Side-chain mutations in a minibinder against a lipocalin-like protein

The target is a lipocalin-like domain-containing protein from Flavobacteriaceae.

Target sequence: MKSKFYILILILVTLSCNNDDDAQQNNDPTLNGSWSLVNVSGRLMGLDDDYDAGLITWTFNTETSQVIVSNLNVEFVVFDGLATGTYDYVLDSTNDIQTLTVENLTLDITTFENLQLILDEGIAADGFLLTFNK

Starting binder sequence: SNVRKMTEEEVEEFLEKFKEFYEKKAKGLSREQLKKLFLDALKNHIRILEQKTGVKIEVTEEEADEFFERFLKQI

Every structure and every effect on binding described here comes from computation rather than experiment.

The first candidate puts leucine in place of the binder's Phe21 and glutamate in place of its Leu29. Phe21, in the first helix, packs against target Leu47, Phe76 and Val78, and Leu29, in the loop, against target Met45. Predicted affinity stands above that of the starting design, so this candidate becomes the reference. Leu21 contacts target Met45, Leu47 and Phe76, while Glu29 lies against target Leu44 and Met45 and hydrogen-bonds to the Met45 backbone. Either the repacking or the new bond could be responsible.

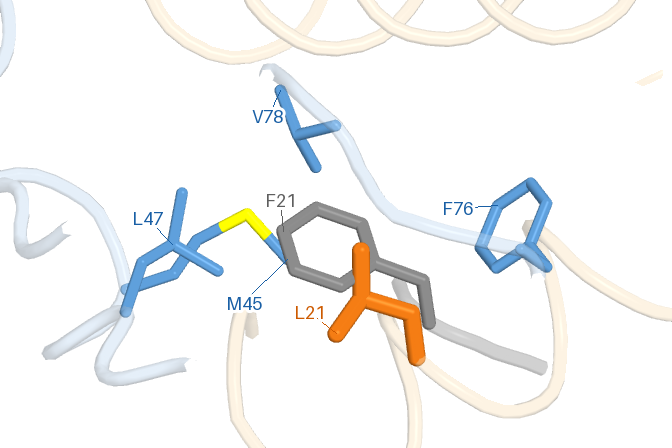
Leucine in place of Phe21, with the old side chain gray, the new one orange, and target Met45, Leu47, Phe76 and Val78 blue. Dashes in these pictures mark polar contacts in a single prediction; the discussion ignores those that don't recur across predictions.

In the second helix, the next candidate has tyrosine in place of Asp40, which rests on target Phe128, and methionine in place of Asn44, which grazes target Val77, Val78 and Asp80. The pair is a predicted loss for binding. Tyr40 packs on target Val78 and Phe128, and Met44 on target Val77 and Phe79, so added hydrophobic contact alone does not appear sufficient.

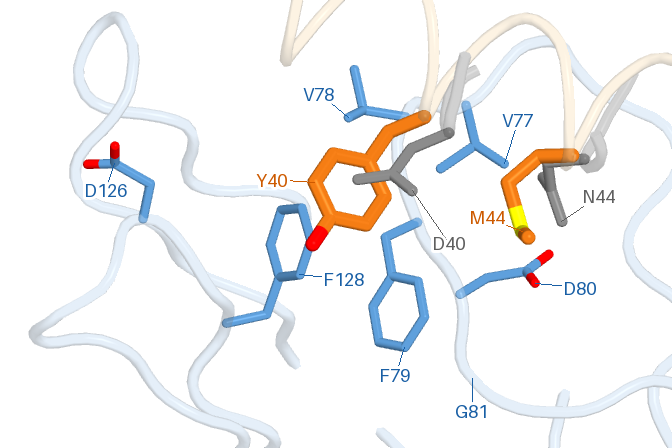
Tyrosine in place of Asp40 and methionine in place of Asn44, near target Val77, Val78, Phe79 and Phe128.

Serine in place of Gln33, which contacts target Leu44, comes with isoleucine in place of Lys43, which only brushes target Asn104. The calculation points to a probable loss in affinity. Ser33 still meets the target's Leu44, Ile43 has no lasting contact, and binder Leu37 gains target Val78. These contacts leave the decline unexplained.

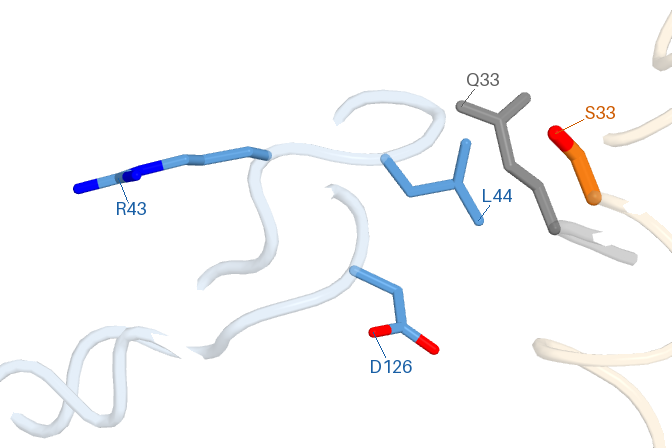
Serine in place of Gln33, beside target Arg43, Leu44 and Asp126.

Another candidate has alanine in place of Leu21, which packs on target Met45, Leu47 and Phe76, and phenylalanine in place of Tyr22, at the fringe of target Met45. For this variant, binding is predicted to deteriorate sharply, and no reliable complex emerges. Alanine may leave a hydrophobic gap, although the missing tyrosine hydroxyl could also matter.

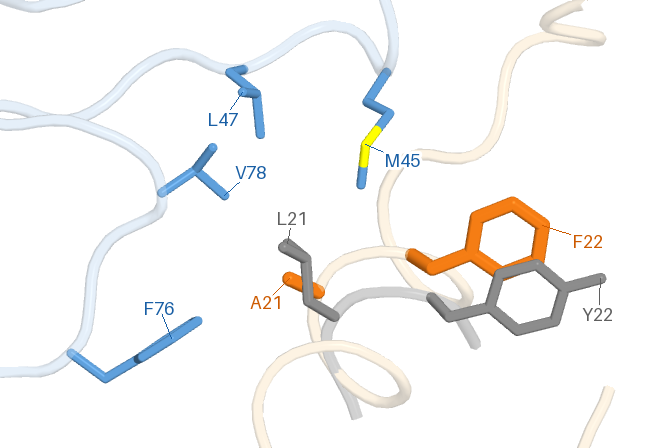
Alanine in place of Leu21 and phenylalanine in place of Tyr22, with target Met45, Leu47, Phe76 and Val78.

Valine in place of Ile48 shortens a side chain that lightly touches target Asn73 and Glu75. Computed affinity stands about level with that of the reference, which is retained. Val48 packs on target Val74, suggesting that either branched residue serves here.

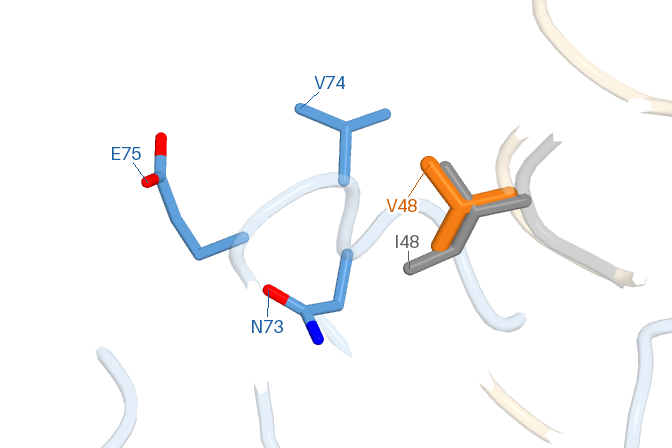
Valine in place of Ile48, near target Asn73, Val74 and Glu75.

Leucine in place of Phe18 changes a first-helix residue that packs on target Phe76. The mutation is a predicted gain for binding and enters the reference. Leu18 keeps that contact, binder Lys25 gains a hydrogen bond to the target's Gly46 backbone, and binder Leu37 reaches target Val78. Meanwhile, binder Leu21 and Ala41 lose target Phe76, and binder Ala26 loses target Met45. The benefit may come from this wider resettling.

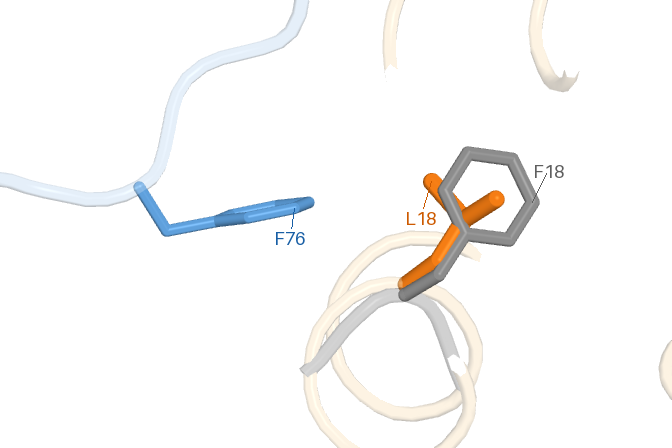
Leucine in place of Phe18, with target Phe76.

Lysine in place of Ala41, which sits against target Val78, is paired with leucine in place of Gln51, marginally in contact with target Asn71. A large loss in affinity is the predicted result, with no dependable binding geometry. A long, charged side chain plausibly fits poorly where alanine meets a hydrophobic surface, but its effect cannot be separated from that of Leu51.

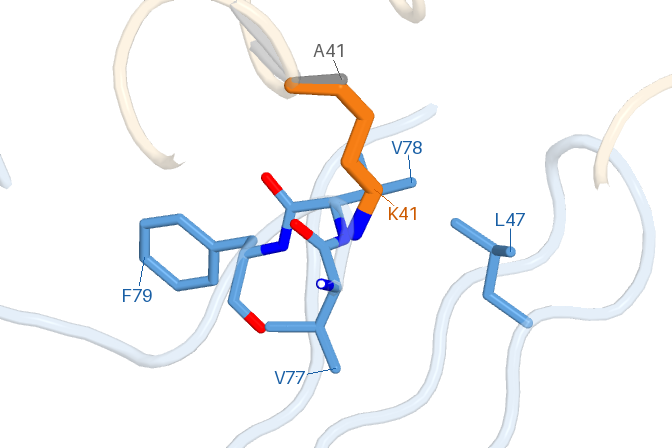
Lysine in place of Ala41, laid onto the earlier design's pose, with target Leu47, Val77, Val78 and Phe79.

The next candidate has phenylalanine in place of Tyr22, now packed on target Met45, and lysine in place of Leu37, which contacts target Leu44, Met45 and Val78. Binding is expected to weaken greatly, and the binder cannot be placed with confidence. Burying a charge among hydrophobic residues is a likely cost. However, both candidates carrying Phe22 fare this way, so it may contribute too.

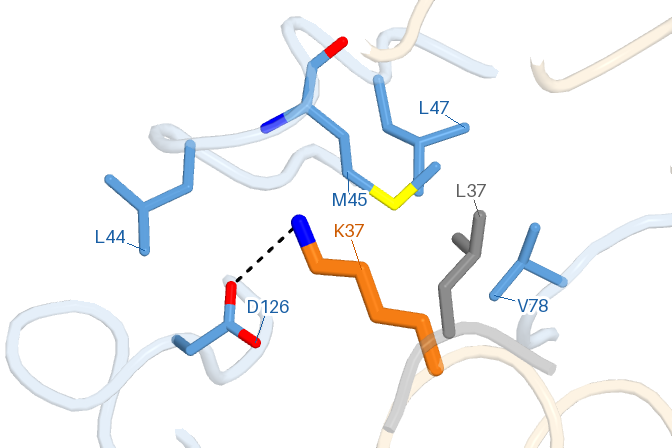
Lysine in place of Leu37, with target Leu44, Met45, Leu47 and Val78.

Valine in place of Lys17, which lies along target Phe76, accompanies leucine in place of Gln33, which lies against target Leu44. Predicted affinity falls far below that of the reference, and the modelled arrangement is uncertain. Valine may be too short to cover the aromatic ring, and leucine lacks glutamine's hydrogen-bonding group, but neither explanation is tested alone.

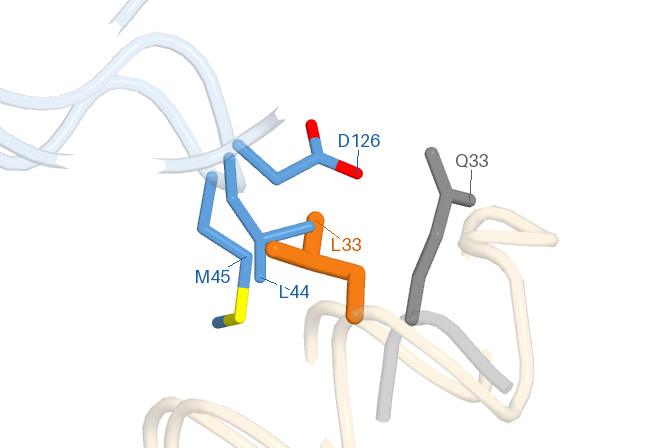
Leucine in place of Gln33, superimposed on the earlier design's pose, with target Leu44, Met45 and Asp126.

Tyrosine in place of Lys36, which packs on target Asp126, is combined with leucine in place of Asp40, which contacts target Phe128. Together they are a predicted gain for binding, and both join the reference. Tyr36 spans target Leu44 and Asp126, and Leu40 covers target Val78 and Phe128. Binder Leu21 regains target Phe76, while the Lys25 hydrogen bond and Leu37's contact with target Val78 lapse. Leucine probably suits this nonpolar patch better than a carboxylate, though the credit cannot be divided.

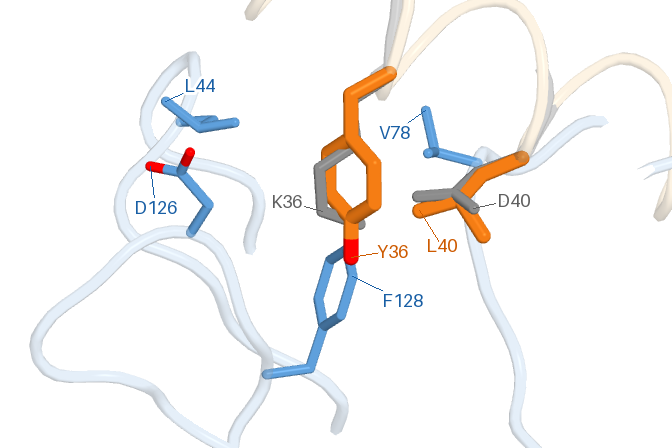
Tyrosine in place of Lys36 and leucine in place of Asp40, with the old binder laid onto the new pose, near target Leu44, Val78, Asp126 and Phe128.

Isoleucine in place of Tyr22, again only near target Met45, comes with serine in place of Arg47. The arginine forms a salt bridge with target Asp80, hydrogen-bonds to target Asn71 and the Asn73 backbone, and packs on target Ala83. The model indicates a probable loss in affinity. Ile22 packs on target Met45, but Ser47 retains only a faint contact with target Ala83. The vanished polar network is the likelier cause.

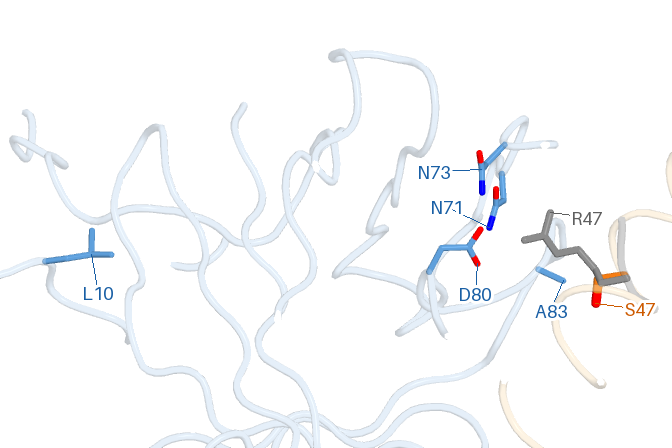
Serine in place of Arg47, with target Asn71, Asn73, Asp80 and Ala83.

Arginine in place of Lys52 alters a residue packed on target Val74. For this variant, predicted binding is essentially unchanged, and the reference stays. Arg52 hardly reaches the valine, which suggests that this contact contributes little.

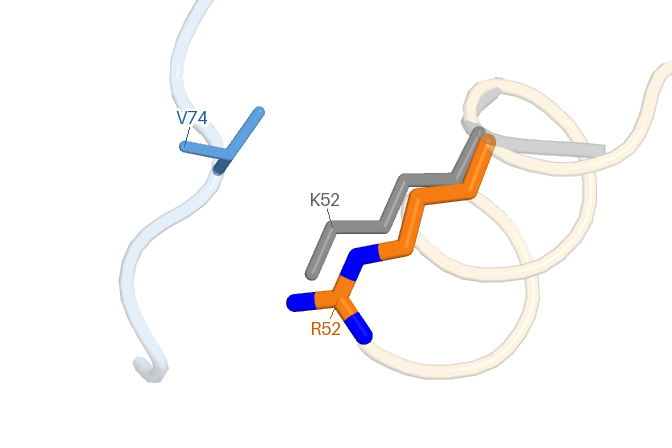
Arginine in place of Lys52, beside target Val74.

Glutamate in place of Tyr36 removes the ring lying on target Leu44 and Asp126. Computed affinity stands below that of the reference. Glu36 makes no persistent contact, and binder Leu21 loses target Phe76, although the Lys25 hydrogen bond returns and binder Leu40 reaches target Phe79. Lost packing and repulsion from the target's Asp126 are both plausible causes.

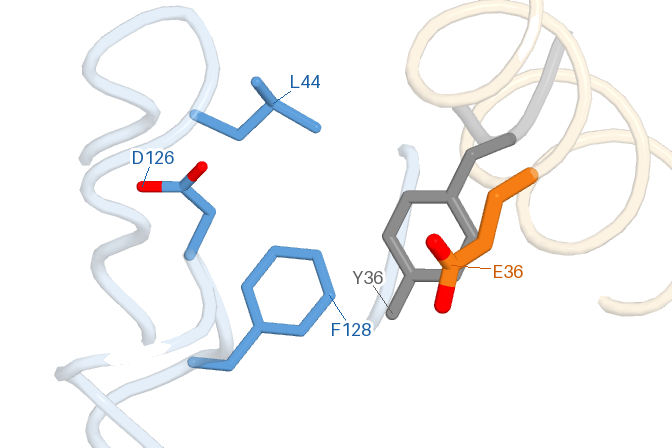
Glutamate in place of Tyr36, with target Leu44, Asp126 and Phe128.

Phenylalanine in place of Leu18, which contacts target Phe76, restores the starting residue. The mutation is a predicted gain for binding and is carried forward. Phe18 packs on the same ring, binder Leu37 and Ala41 recover target Val78 and Phe76 respectively, and binder Tyr36 loses target Leu44. Since the opposite exchange was favored earlier, the preference here appears to depend on context, now including Tyr36 and Leu40.

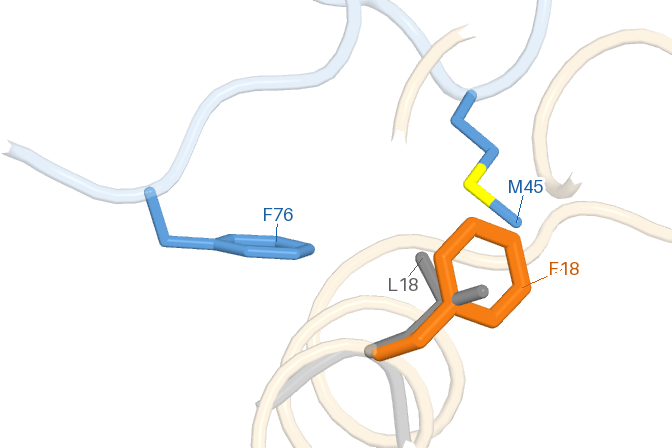
Phenylalanine in place of Leu18, with target Met45 and Phe76.

Leucine in place of Glu29, which packs on target Met45 and bonds to its backbone, is joined by methionine in place of Leu40, which covers target Val78 and Phe128. The prediction is a large loss in affinity. Leu29 contacts target Leu44 and Met45 without the hydrogen bond, Met40 trades target Val78 for Phe79, and binder Gln33 loses a hydrogen bond to target Asp126. Both the missing bonds and the shifted packing may contribute.

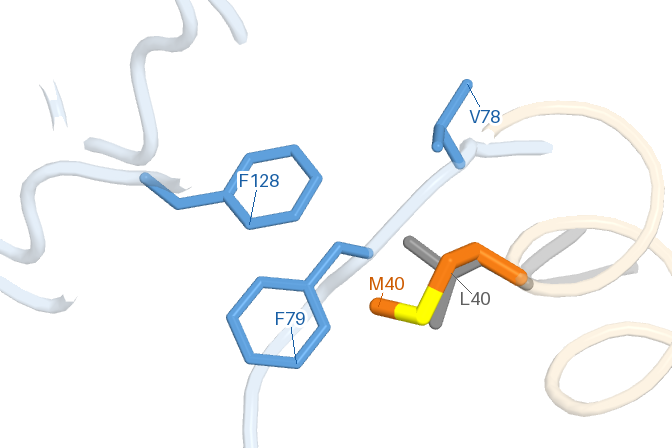
Methionine in place of Leu40, with target Val78, Phe79 and Phe128.

Tryptophan in place of Phe18 enlarges the ring facing target Phe76. Binding is predicted to remain much the same, and the reference is kept. Trp18 adds target Met45, as does binder Lys27, and binder Leu37 reaches target Leu47, but binder Leu21 loses the methionine. The gains and the loss may offset each other.

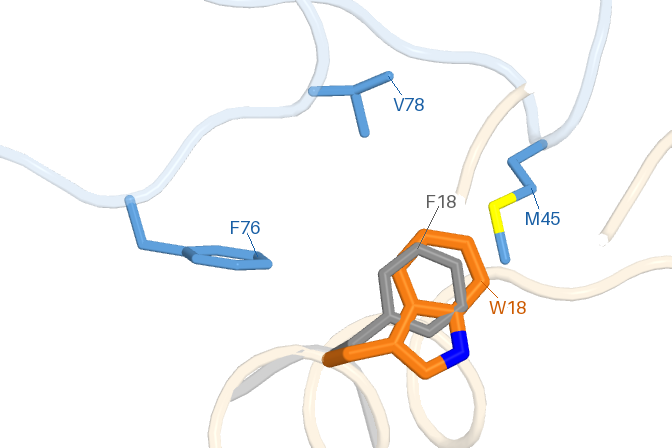
Tryptophan in place of Phe18, with target Met45, Phe76 and Val78.

Methionine in place of Ala41 lengthens a side chain set against target Phe76 and Val78. Predicted affinity stands far below that of the reference. Met41 keeps both contacts and adds target Val77, and binder Tyr36 regains target Leu44. However, binder Phe18 and Leu21 lose target Phe76, and binder Glu29 no longer packs on target Met45. The extra bulk probably wedges the surfaces apart, consistent with the earlier Lys41 candidate.

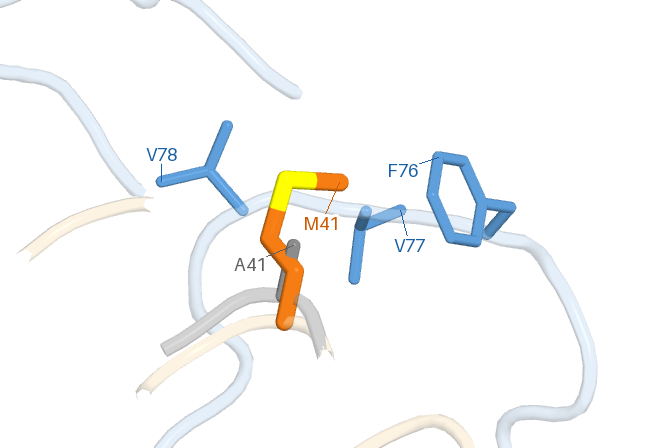
Methionine in place of Ala41, with target Phe76, Val77 and Val78.

The best design overall is the reference with Phe18 restored, which differs from the start by Leu21, Glu29, Tyr36 and Leu40. Its interface is modelled with confidence, and its predicted binding is far stronger than that of the starting design.

Final binder sequence: SNVRKMTEEEVEEFLEKFKELYEKKAKGESREQLKYLFLLALKNHIRILEQKTGVKIEVTEEEADEFFERFLKQI

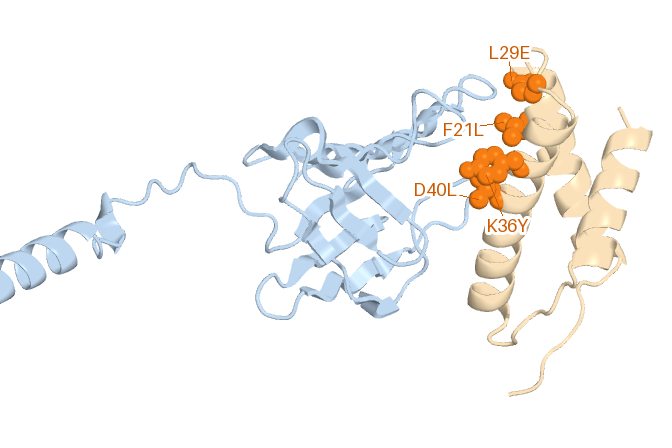
The whole final complex, with the target pale blue, the binder pale orange, and side chains that differ from the start as orange spheres.

The predictions favor a closely fitted hydrophobic core edged by polar contacts. Binder Phe14, Lys17, Phe18 and Leu21 surround target Phe76, while binder Leu21, Leu37 and Leu40 cover target Leu44, Met45, Val78 and Phe128 between them. Position 41 appears to need a small residue such as alanine. Around this core, the favored binder residues are Glu29 against the target's Met45 backbone, Gln33 and Tyr36 against target Asp126, and Asn44 and Arg47 against target Asp80. Positions 48 and 52 tolerate conservative changes, and position 18 accepts several large hydrophobic residues, depending on context.

The clearest features to avoid are bulk at position 41 and a negative charge at position 36. Paired mutations also argue, less directly, against shrinking Leu21, charging position 37, removing Arg47, or replacing Lys17, Tyr22 or the hydrogen-bonding rim residues with purely hydrophobic side chains.